# Antibody Fv variants against a MerR family regulator

The target is a bacterial MerR family transcriptional regulator.

Target sequence: MEHRQDEPVYVISIAAKLCDMHPQTLRLYERLGLVKPRRMDNRNRLYSDEDINRLRQIQRLTRDLGVNLAGVEVILNLLEQMEQMRAEMQAELDRLRAELAKRS

Starting Fv, numbered sequentially along each chain: VH: QVQLQQSGPEDVKPGASVKISCKASGYSITDPDDEWNWVKQSPGKGLEWLAHIEGGGDTEYNPSLKSRATLTVDKSSSTVYLELRSLTSEDSSVYYCARGAEIDVLAAMDYWGQGTTVTVSS VL: DIVMTQTPSSLPVSLGDQASISCRSSQSVPVDEDYIFLEWYLQKPGQSPKLLIYKASNRFSGVPDRFSGSGSGTDFTLKISRVEAEDLGIYYCFQNSNAPYTFGAGTKLELK

Computed backbone of the complex, before any changes:
């Protein structure tokens, strides 16, 4: 029933329907490294909820903003780095707040 | 040096079934990304895409087949099969198998079998 | 279904002529930056079809440079700069983006 955001659960045909994309487009995106579905023993690719969200982000960048696929790759990498940085900064702020509360 | 060798001609009666084989040599049917297509060519008509099966077993069928077709893959013999059931004279055609590779050609049908003639006559 | 309309249905030529074959789709063939799922195939008499062009404009390995493909959206063209005898046969365009995938009705390139 419930599964992790990174759990591979969707075959390409279902993933394509969930993203309103064609399976050939999903194959192209994997070939270009824009999405990395799980492959077990060189078998069918399976997409996770994270992968679906990434595919929808790619679609918004290409369809709505007119970004070419090379730009999409750069943008997605930058967004991931920014979120990692934000999370690290938030964790450090939380640590410092806890430390200050102990000294008060 | 990939070659697709199809089974020989079939002469059948209306209502019968046929099972056409397509054996790959010089290439192993183990890559889940490769697509194995079937294409029909009727006399006096052009080409019609019928169906494909991926190496992992996922299938897609043209609705024109009306659920009368089944594709299977046998990885141990590197053979793809098309079974057509409830044949009519309209199924008299040449049937091609073709590989759709994912690589640079992105499922374009780069290697084709020699074709299998199916004749449905009373 | 996407209907692929090829014109002309028959194209009589002399050897050495330029030839131009049009393919129009009933819906736009999707483009994801340099990736158009539109292909051209040639079927010579008595042979299986052979891939000529993929991604609307990329020649498949071994295809002579006298063949060129172009187009996007709904309008696609295959051109042959100097027709040779080995080029005679039936040319098909094929969309491979929306199932069911569909061929045009074919264009027969033949001698006058």
């Amino acid at each position: 029933m419930e599964h992790r955001q990174d759990e591979p659960v969707y075959v390409i045909s279902i993933a394509a329907k969930l993203c309103d994309m064609h399976p050939q487009t999903l194959r192209l995106y994997e070939r270009l490294g824009l999405v990395k579905p799980r492959r077990m023993d060189n078998r069918n690719r399976l997409y996770s909820d994270e992968d679906i969200n990434r595919l929808r982000q790619i679609q918004r960048l290409t369809r709505d903003l007119g970004v070419n696929l090379a730009g999409v790759e750069v943008i997605l990498n930058l967004l991931e780095q920014m979120e990692q940085m934000r999370a690290e900064m938030q964790a450090e702020l939380d640590r410092l707040r806890a430390e200050l509360a102990k000294r008060s | 040096q990939v070659q697709l060798q199809q089974s020989g001609p079939e002469d059948v009666k209306p209502g019968a079934s046929v099972k056409i084989s397509c054996k790959a040599s010089g290439y192993s049917i183990t890559d889940p990304d490769d697509e194995w297509n079937w294409v029909k060519q009727s006399p006096g008509k052009g080409l019609e895409w019928l169906a494909h099966i991926e190496g992992g077993g996922d299938t897609e069928y043209n609705p024109s087949l009306k659920s009368r077709a089944t594709l299977t893959v046998d990885k141990s013999s590197s053979t793809v099969y098309l079974e057509l059931r409830s044949l009519t004279s309209e199924d008299s055609s040449v049937y091609y198998c073709a590989r759709g590779a994912e690589i640079d050609v992105l499922a374009a049908m780069d290697y084709w079998g020699q074709g299998t003639t199916v004749t449905v006559s009373s | 279904d996407i209907v692929m309309t090829q014109t002309p249905s028959s194209l009589p030529v002399s050897l050495g002529d330029q030839a131009s074959i049009s393919c129009r789709s009933s819906q736009s063939v999707p483009v994801d930056e340099d990736y158009i799922f539109l292909e051209w195939y040639l079927q010579k008499p008595g042979q299986s079809p052979k891939l000529l062009i993929y991604k609307a404009s990329n020649r498949f390995s071994g295809v002579p440079d006298r063949f060129s493909g172009s187009g996007s959206g709904t309008d696609f063209t295959l051109k042959i700069s100097r027709v040779e005898a080995e080029d005679l046969g039936i040319y098909y365009c094929f969309q491979n983006s929306n199932a069911p995938y569909t061929f045009g009705a074919g264009t027969k390139l033949e001698l006058k």

Every structure and effect on binding described here is a computed estimate, not an experimental measurement.

## Light Asp32Phe

Light Asp32Phe, in CDR-L1, is predicted to weaken binding. Neither the starting Fv nor this mutant settles into a reliable placement on the target, so contacts cannot explain the result. The starting sequence remains the working design.

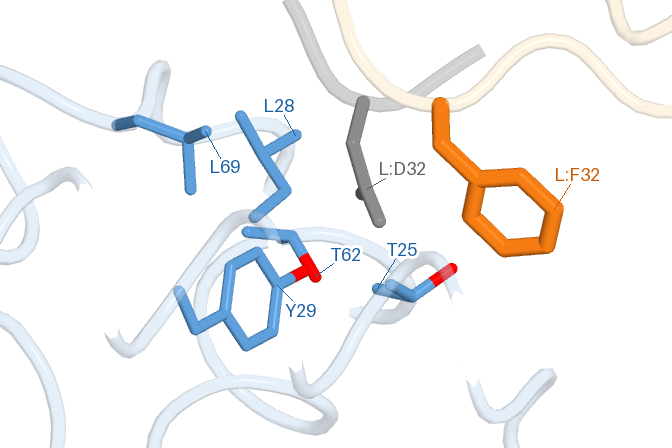
Light Asp32Phe with target Thr25, Leu28, Tyr29, Thr62 and Leu69, showing the old side chain in gray, the new in orange and the target in blue. In every panel, a dashed line is a polar contact in that particular model; the text follows the consensus of the predictions, so the two can differ.

## Light Pro30Leu

Light Pro30Leu is predicted to be helpful and enters the working design. The Fv now has a discernible binding position, although the leucine makes no consistent contact with the target. The effect may be indirect, with removal of the rigid proline letting CDR-L1 change shape.

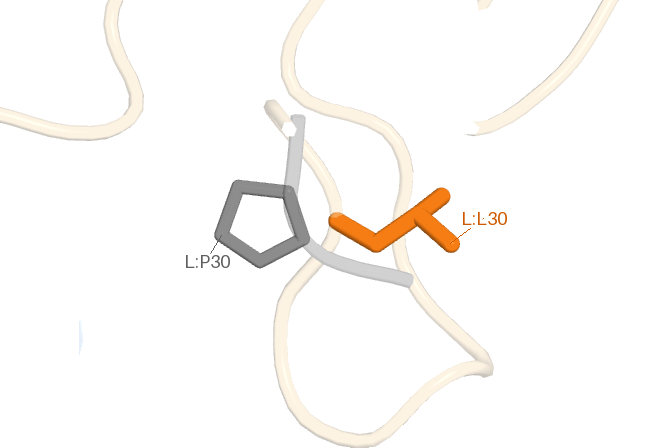
Light Pro30Leu, with the old binder superimposed on the new pose and no target residue near enough to show.

## Heavy Asp58Thr

Heavy Asp58Thr, in CDR-H2, is predicted to be very harmful and is discarded. The aspartate lies against target Asn44, hydrogen-bonds to it and forms a salt bridge with target Arg45. With threonine, the Fv has no dependable placement. A neutral, branched side chain probably suits this basic loop poorly.

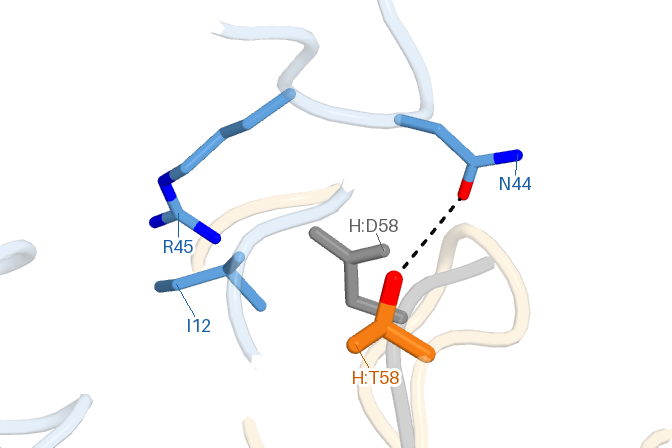
Heavy Asp58Thr with target Ile12, Asn44 and Arg45.

## Heavy Asp33Pro

Weaker binding is predicted for heavy Asp33Pro, in CDR-H1, so the aspartate stays. It forms salt bridges with target Arg39 and Arg45, whereas proline keeps no lasting contact. Heavy Glu54 picks up Arg39, and the unfavorable approach to target Glu30 disappears, but these gains apparently do not compensate.

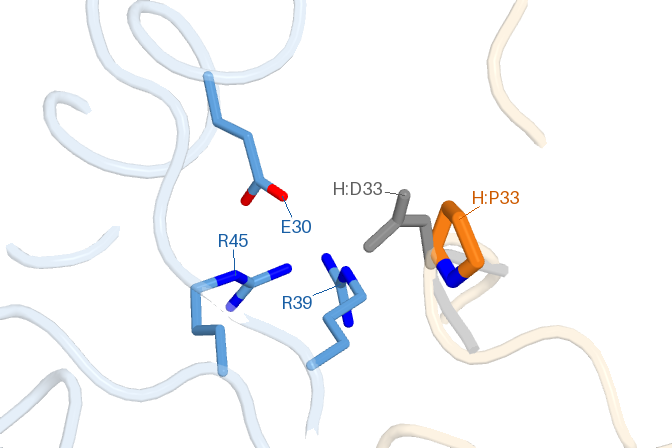
Heavy Asp33Pro with target Glu30, Arg39 and Arg45.

## Heavy Val105Leu

Heavy Val105Leu, in CDR-H3, is predicted to strengthen binding and is carried forward. Valine rests on target Leu28 and Leu32. Leucine keeps Leu32, trades Leu28 for target Arg31 and adds a backbone hydrogen bond to that arginine. Its longer side chain may fit this helix better, though contacts also shift elsewhere.

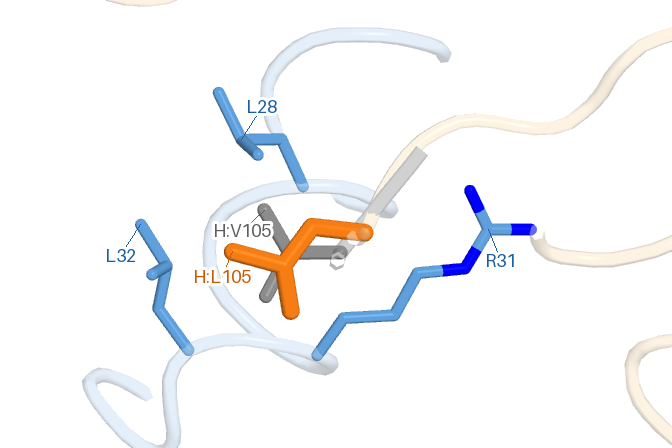
Heavy Val105Leu with target Leu28, Arg31 and Leu32.

## Light Ser97Tyr

The CDR-L3 change light Ser97Tyr is predicted to be helpful and joins the working design. Serine only grazes target His22 and Gln24, while tyrosine sits against His22. Meanwhile, heavy Pro32, Gly57 and Asp58 gain backbone hydrogen bonds to target Asn44, as heavy Gly56 loses its bond there and Asp58 its salt bridge. The benefit therefore cannot be assigned to the ring contact alone.

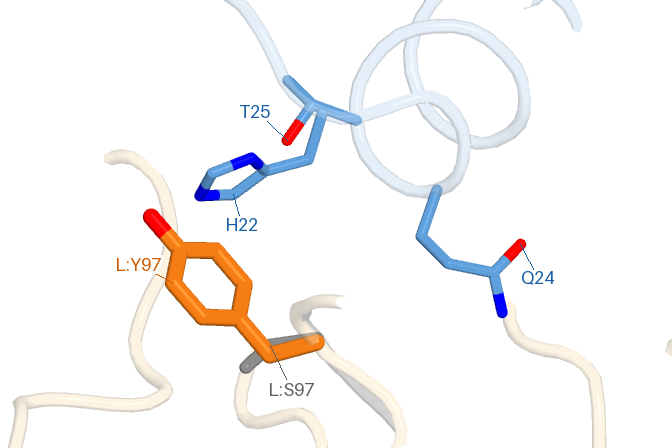
Light Ser97Tyr with target His22, Gln24 and Thr25.

## Heavy Gly55Ser

Heavy Gly55Ser is predicted to be harmless but offers no clear gain, so glycine is kept. Neither residue consistently reaches the target from this CDR-H2 position. Heavy Pro32 and Glu54 lose some contact with target Asn44, while heavy Asp58 regains its salt bridge to target Arg45.

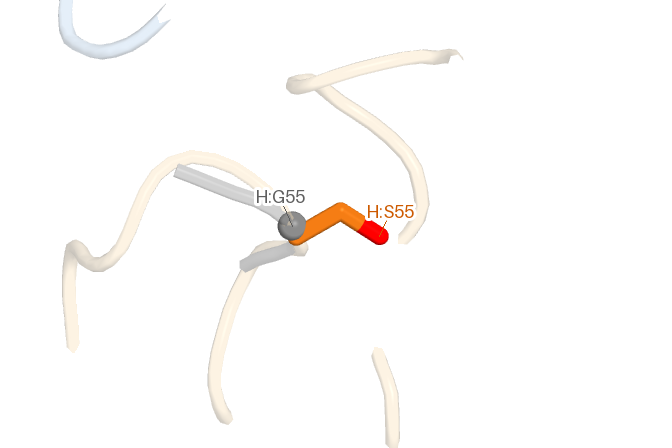
Heavy Gly55Ser, with no target residue close enough to appear.

## Heavy Glu60Ile

Heavy Glu60Ile, also in CDR-H2, is predicted to weaken binding sharply and is dropped. Glutamate only brushes target Pro23 and Arg27, and isoleucine only Arg27, so direct contacts explain little. The negative charge may matter at a distance on this arginine-rich surface. The mutant also loses the salt bridge between heavy Glu102 and target Arg31.

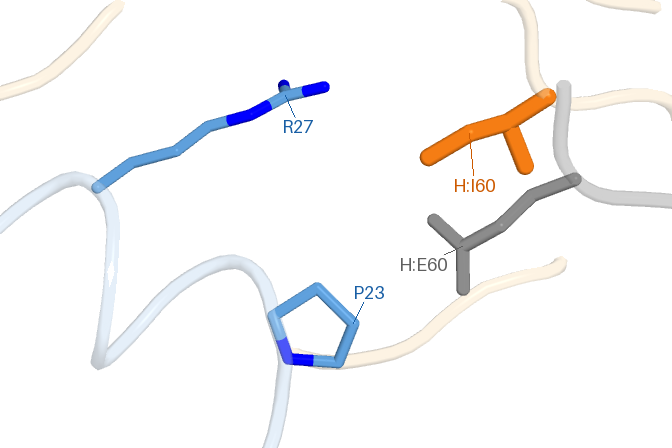
Heavy Glu60Ile with target Pro23 and Arg27.

## Heavy Glu60Tyr

Heavy Glu60Tyr is predicted to be strongly harmful, and the working design is unchanged. The ring makes only glancing contact with target Ile12, Arg27 and Arg45, and several heavy-chain contacts with target Asn44 disappear. Both replacements at this position are neutral and more hydrophobic, consistent with a preference for the acid.

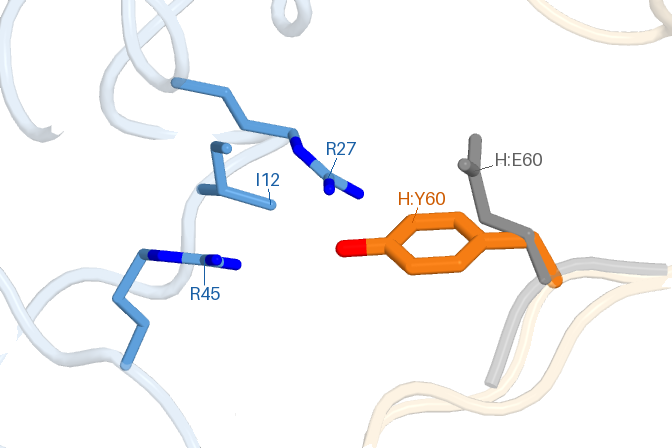
Heavy Glu60Tyr with target Ile12, Arg27 and Arg45, the old binder overlaid on the new pose.

## Heavy Gly56Arg

A large loss of binding is predicted for heavy Gly56Arg, which is not kept. This CDR-H2 glycine skims target Asn42, Arg43 and Asn44, and the mutant cannot be placed reliably. A side chain may crowd the meeting of the two loops, and a positive one could also repel the target's arginines.

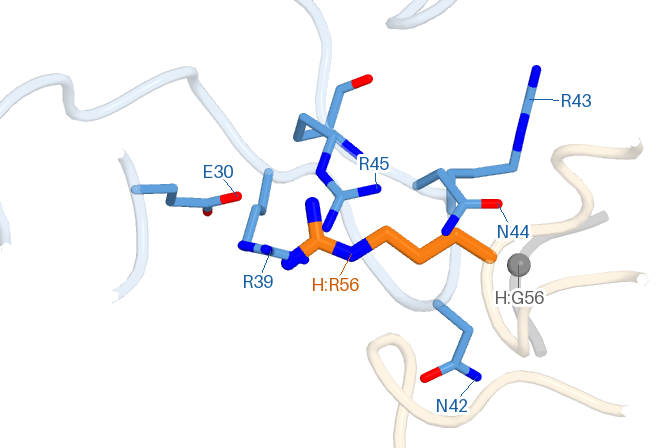
Heavy Gly56Arg laid onto the earlier design's pose, with target Glu30, Arg39, Asn42, Arg43, Asn44 and Arg45.

## Light Asp32Pro

Light Asp32Pro is predicted to be harmful and is set aside. In the working design, the aspartate hydrogen-bonds to target Tyr29 and touches target Thr62 and Leu69. Proline preserves the latter contacts but loses the hydrogen bond. Together with the phenylalanine mutant, this suggests that the position favors a polar side chain.

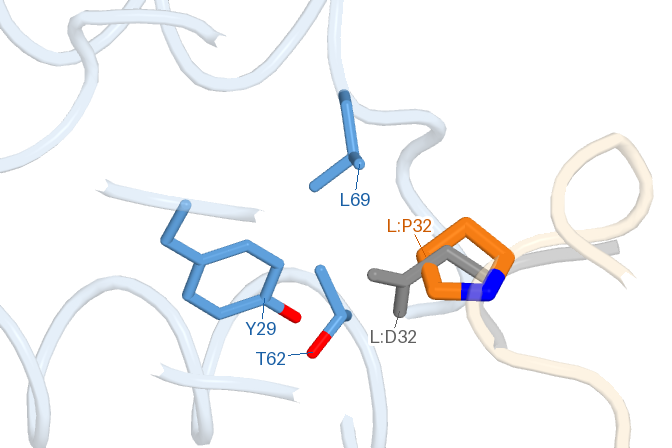
Light Asp32Pro with target Tyr29, Thr62 and Leu69.

## Light Tyr97Gly

Light Tyr97Gly is predicted to leave binding essentially unchanged, and tyrosine is retained. Glycine has only marginal contact with target His22 and Gln24. Target Gln24 loses a backbone hydrogen bond from light Asn96 but gains a bond with heavy Glu35. The ring thus seems dispensable, and the contacts leave its earlier advantage over serine unexplained.

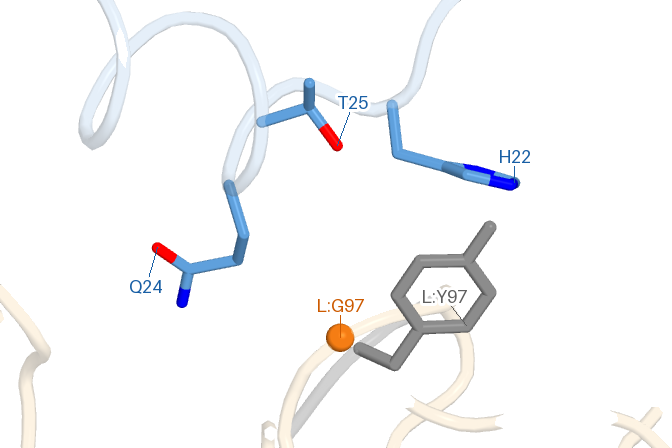
Light Tyr97Gly with target His22, Gln24 and Thr25.

## Light Tyr101Phe

The CDR-L3 change light Tyr101Phe is predicted to be harmless, with no clear benefit, and is not adopted. Both rings lie against target Gln24, so the hydroxyl appears unnecessary. Light Asn96 loses a hydrogen bond to Gln24 at little apparent cost.

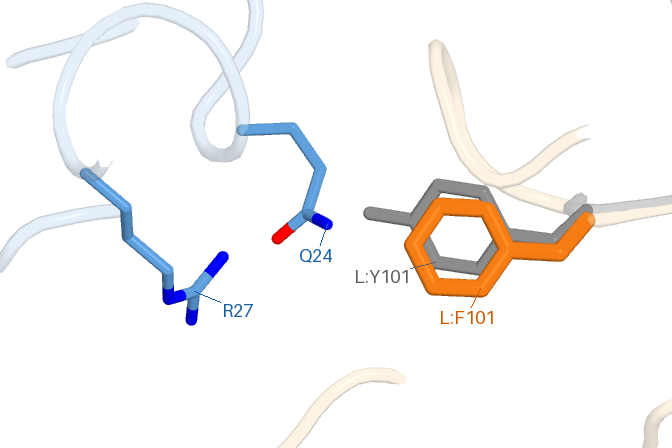
Light Tyr101Phe with target Gln24 and Arg27.

## Heavy Glu54Arg

Heavy Glu54Arg is predicted to weaken binding severely, so glutamate stays. From CDR-H2, it forms salt bridges with target Arg27 and Arg45, and both touches and hydrogen-bonds to target Asn44. The mutant has no well-defined binding position, probably because reversing the charge turns attraction into repulsion.

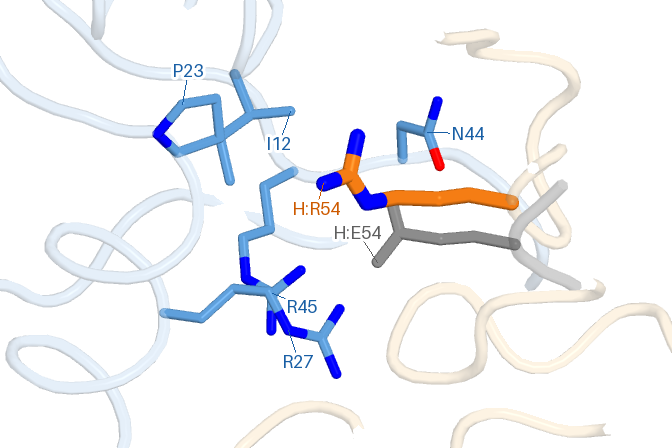
Heavy Glu54Arg with target Ile12, Pro23, Arg27, Asn44 and Arg45.

## Heavy Gly56Ser

Heavy Gly56Ser is predicted to be harmful, though less so than arginine, and is discarded. Where glycine only skims the target loop, serine forms a hydrogen bond between its backbone and that of target Asn44. However, heavy Pro32, Glu54 and Gly57 lose contacts with Asn44. Both mutants suggest that this position benefits from glycine's small size or backbone freedom.

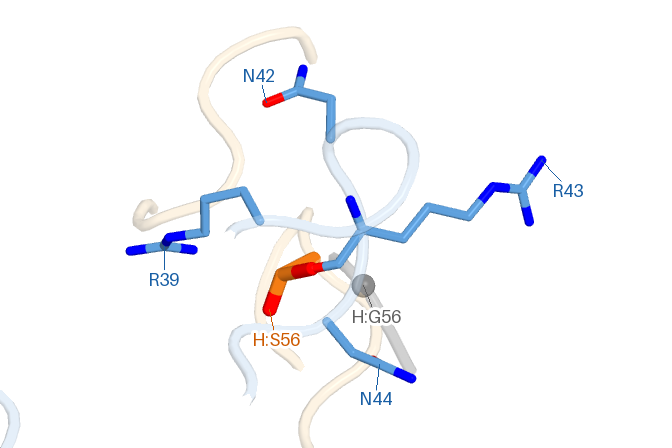
Heavy Gly56Ser with target Arg39, Asn42, Arg43 and Asn44.

## The final design

The best design combines light Pro30Leu, heavy Val105Leu and light Ser97Tyr. It is predicted to bind far better than the starting Fv, with moderate confidence in the modelled interface.

Final sequence: VH: QVQLQQSGPEDVKPGASVKISCKASGYSITDPDDEWNWVKQSPGKGLEWLAHIEGGGDTEYNPSLKSRATLTVDKSSSTVYLELRSLTSEDSSVYYCARGAEIDLLAAMDYWGQGTTVTVSS VL: DIVMTQTPSSLPVSLGDQASISCRSSQSVLVDEDYIFLEWYLQKPGQSPKLLIYKASNRFSGVPDRFSGSGSGTDFTLKISRVEAEDLGIYYCFQNYNAPYTFGAGTKLELK

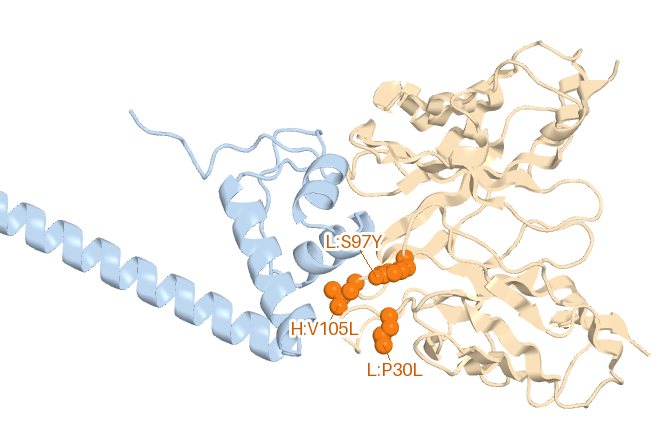
The final complex, with the target in pale blue, the binder in pale orange and the changed side chains as orange spheres.

## What the predictions favor against this target

The predictions favor an acidic heavy-chain surface facing the target's arginines. Heavy Asp33 pairs with target Arg39 and Arg45, heavy Glu54 with Arg27 and Arg45, heavy Glu35 with Arg27, and heavy Glu102 with Arg31. The last two were not varied. Heavy Asp58 and Glu60 are also favored, although neither forms a salt bridge in the final model. Target Asn44 draws hydrogen bonds from CDR-H1 and CDR-H2, with glycine preferred alongside it at heavy position 56.

The target's hydrophobic patch of Leu28, Leu32 and Leu69 is covered by heavy Leu105 and light Val31, Tyr35 and Phe37. Leucine is favored over valine at heavy 105, and over proline at light 30, outside the direct interface. Light Asp32 supplies a polar partner for target Tyr29. CDR-L3 meets target His22 and Gln24 and is more permissive, accepting tyrosine or glycine at light 97 and tyrosine or phenylalanine at light 101.

The changes to avoid are those that remove or reverse the tested heavy-chain negative charges, add a side chain at heavy 56, or put a nonpolar residue at light 32.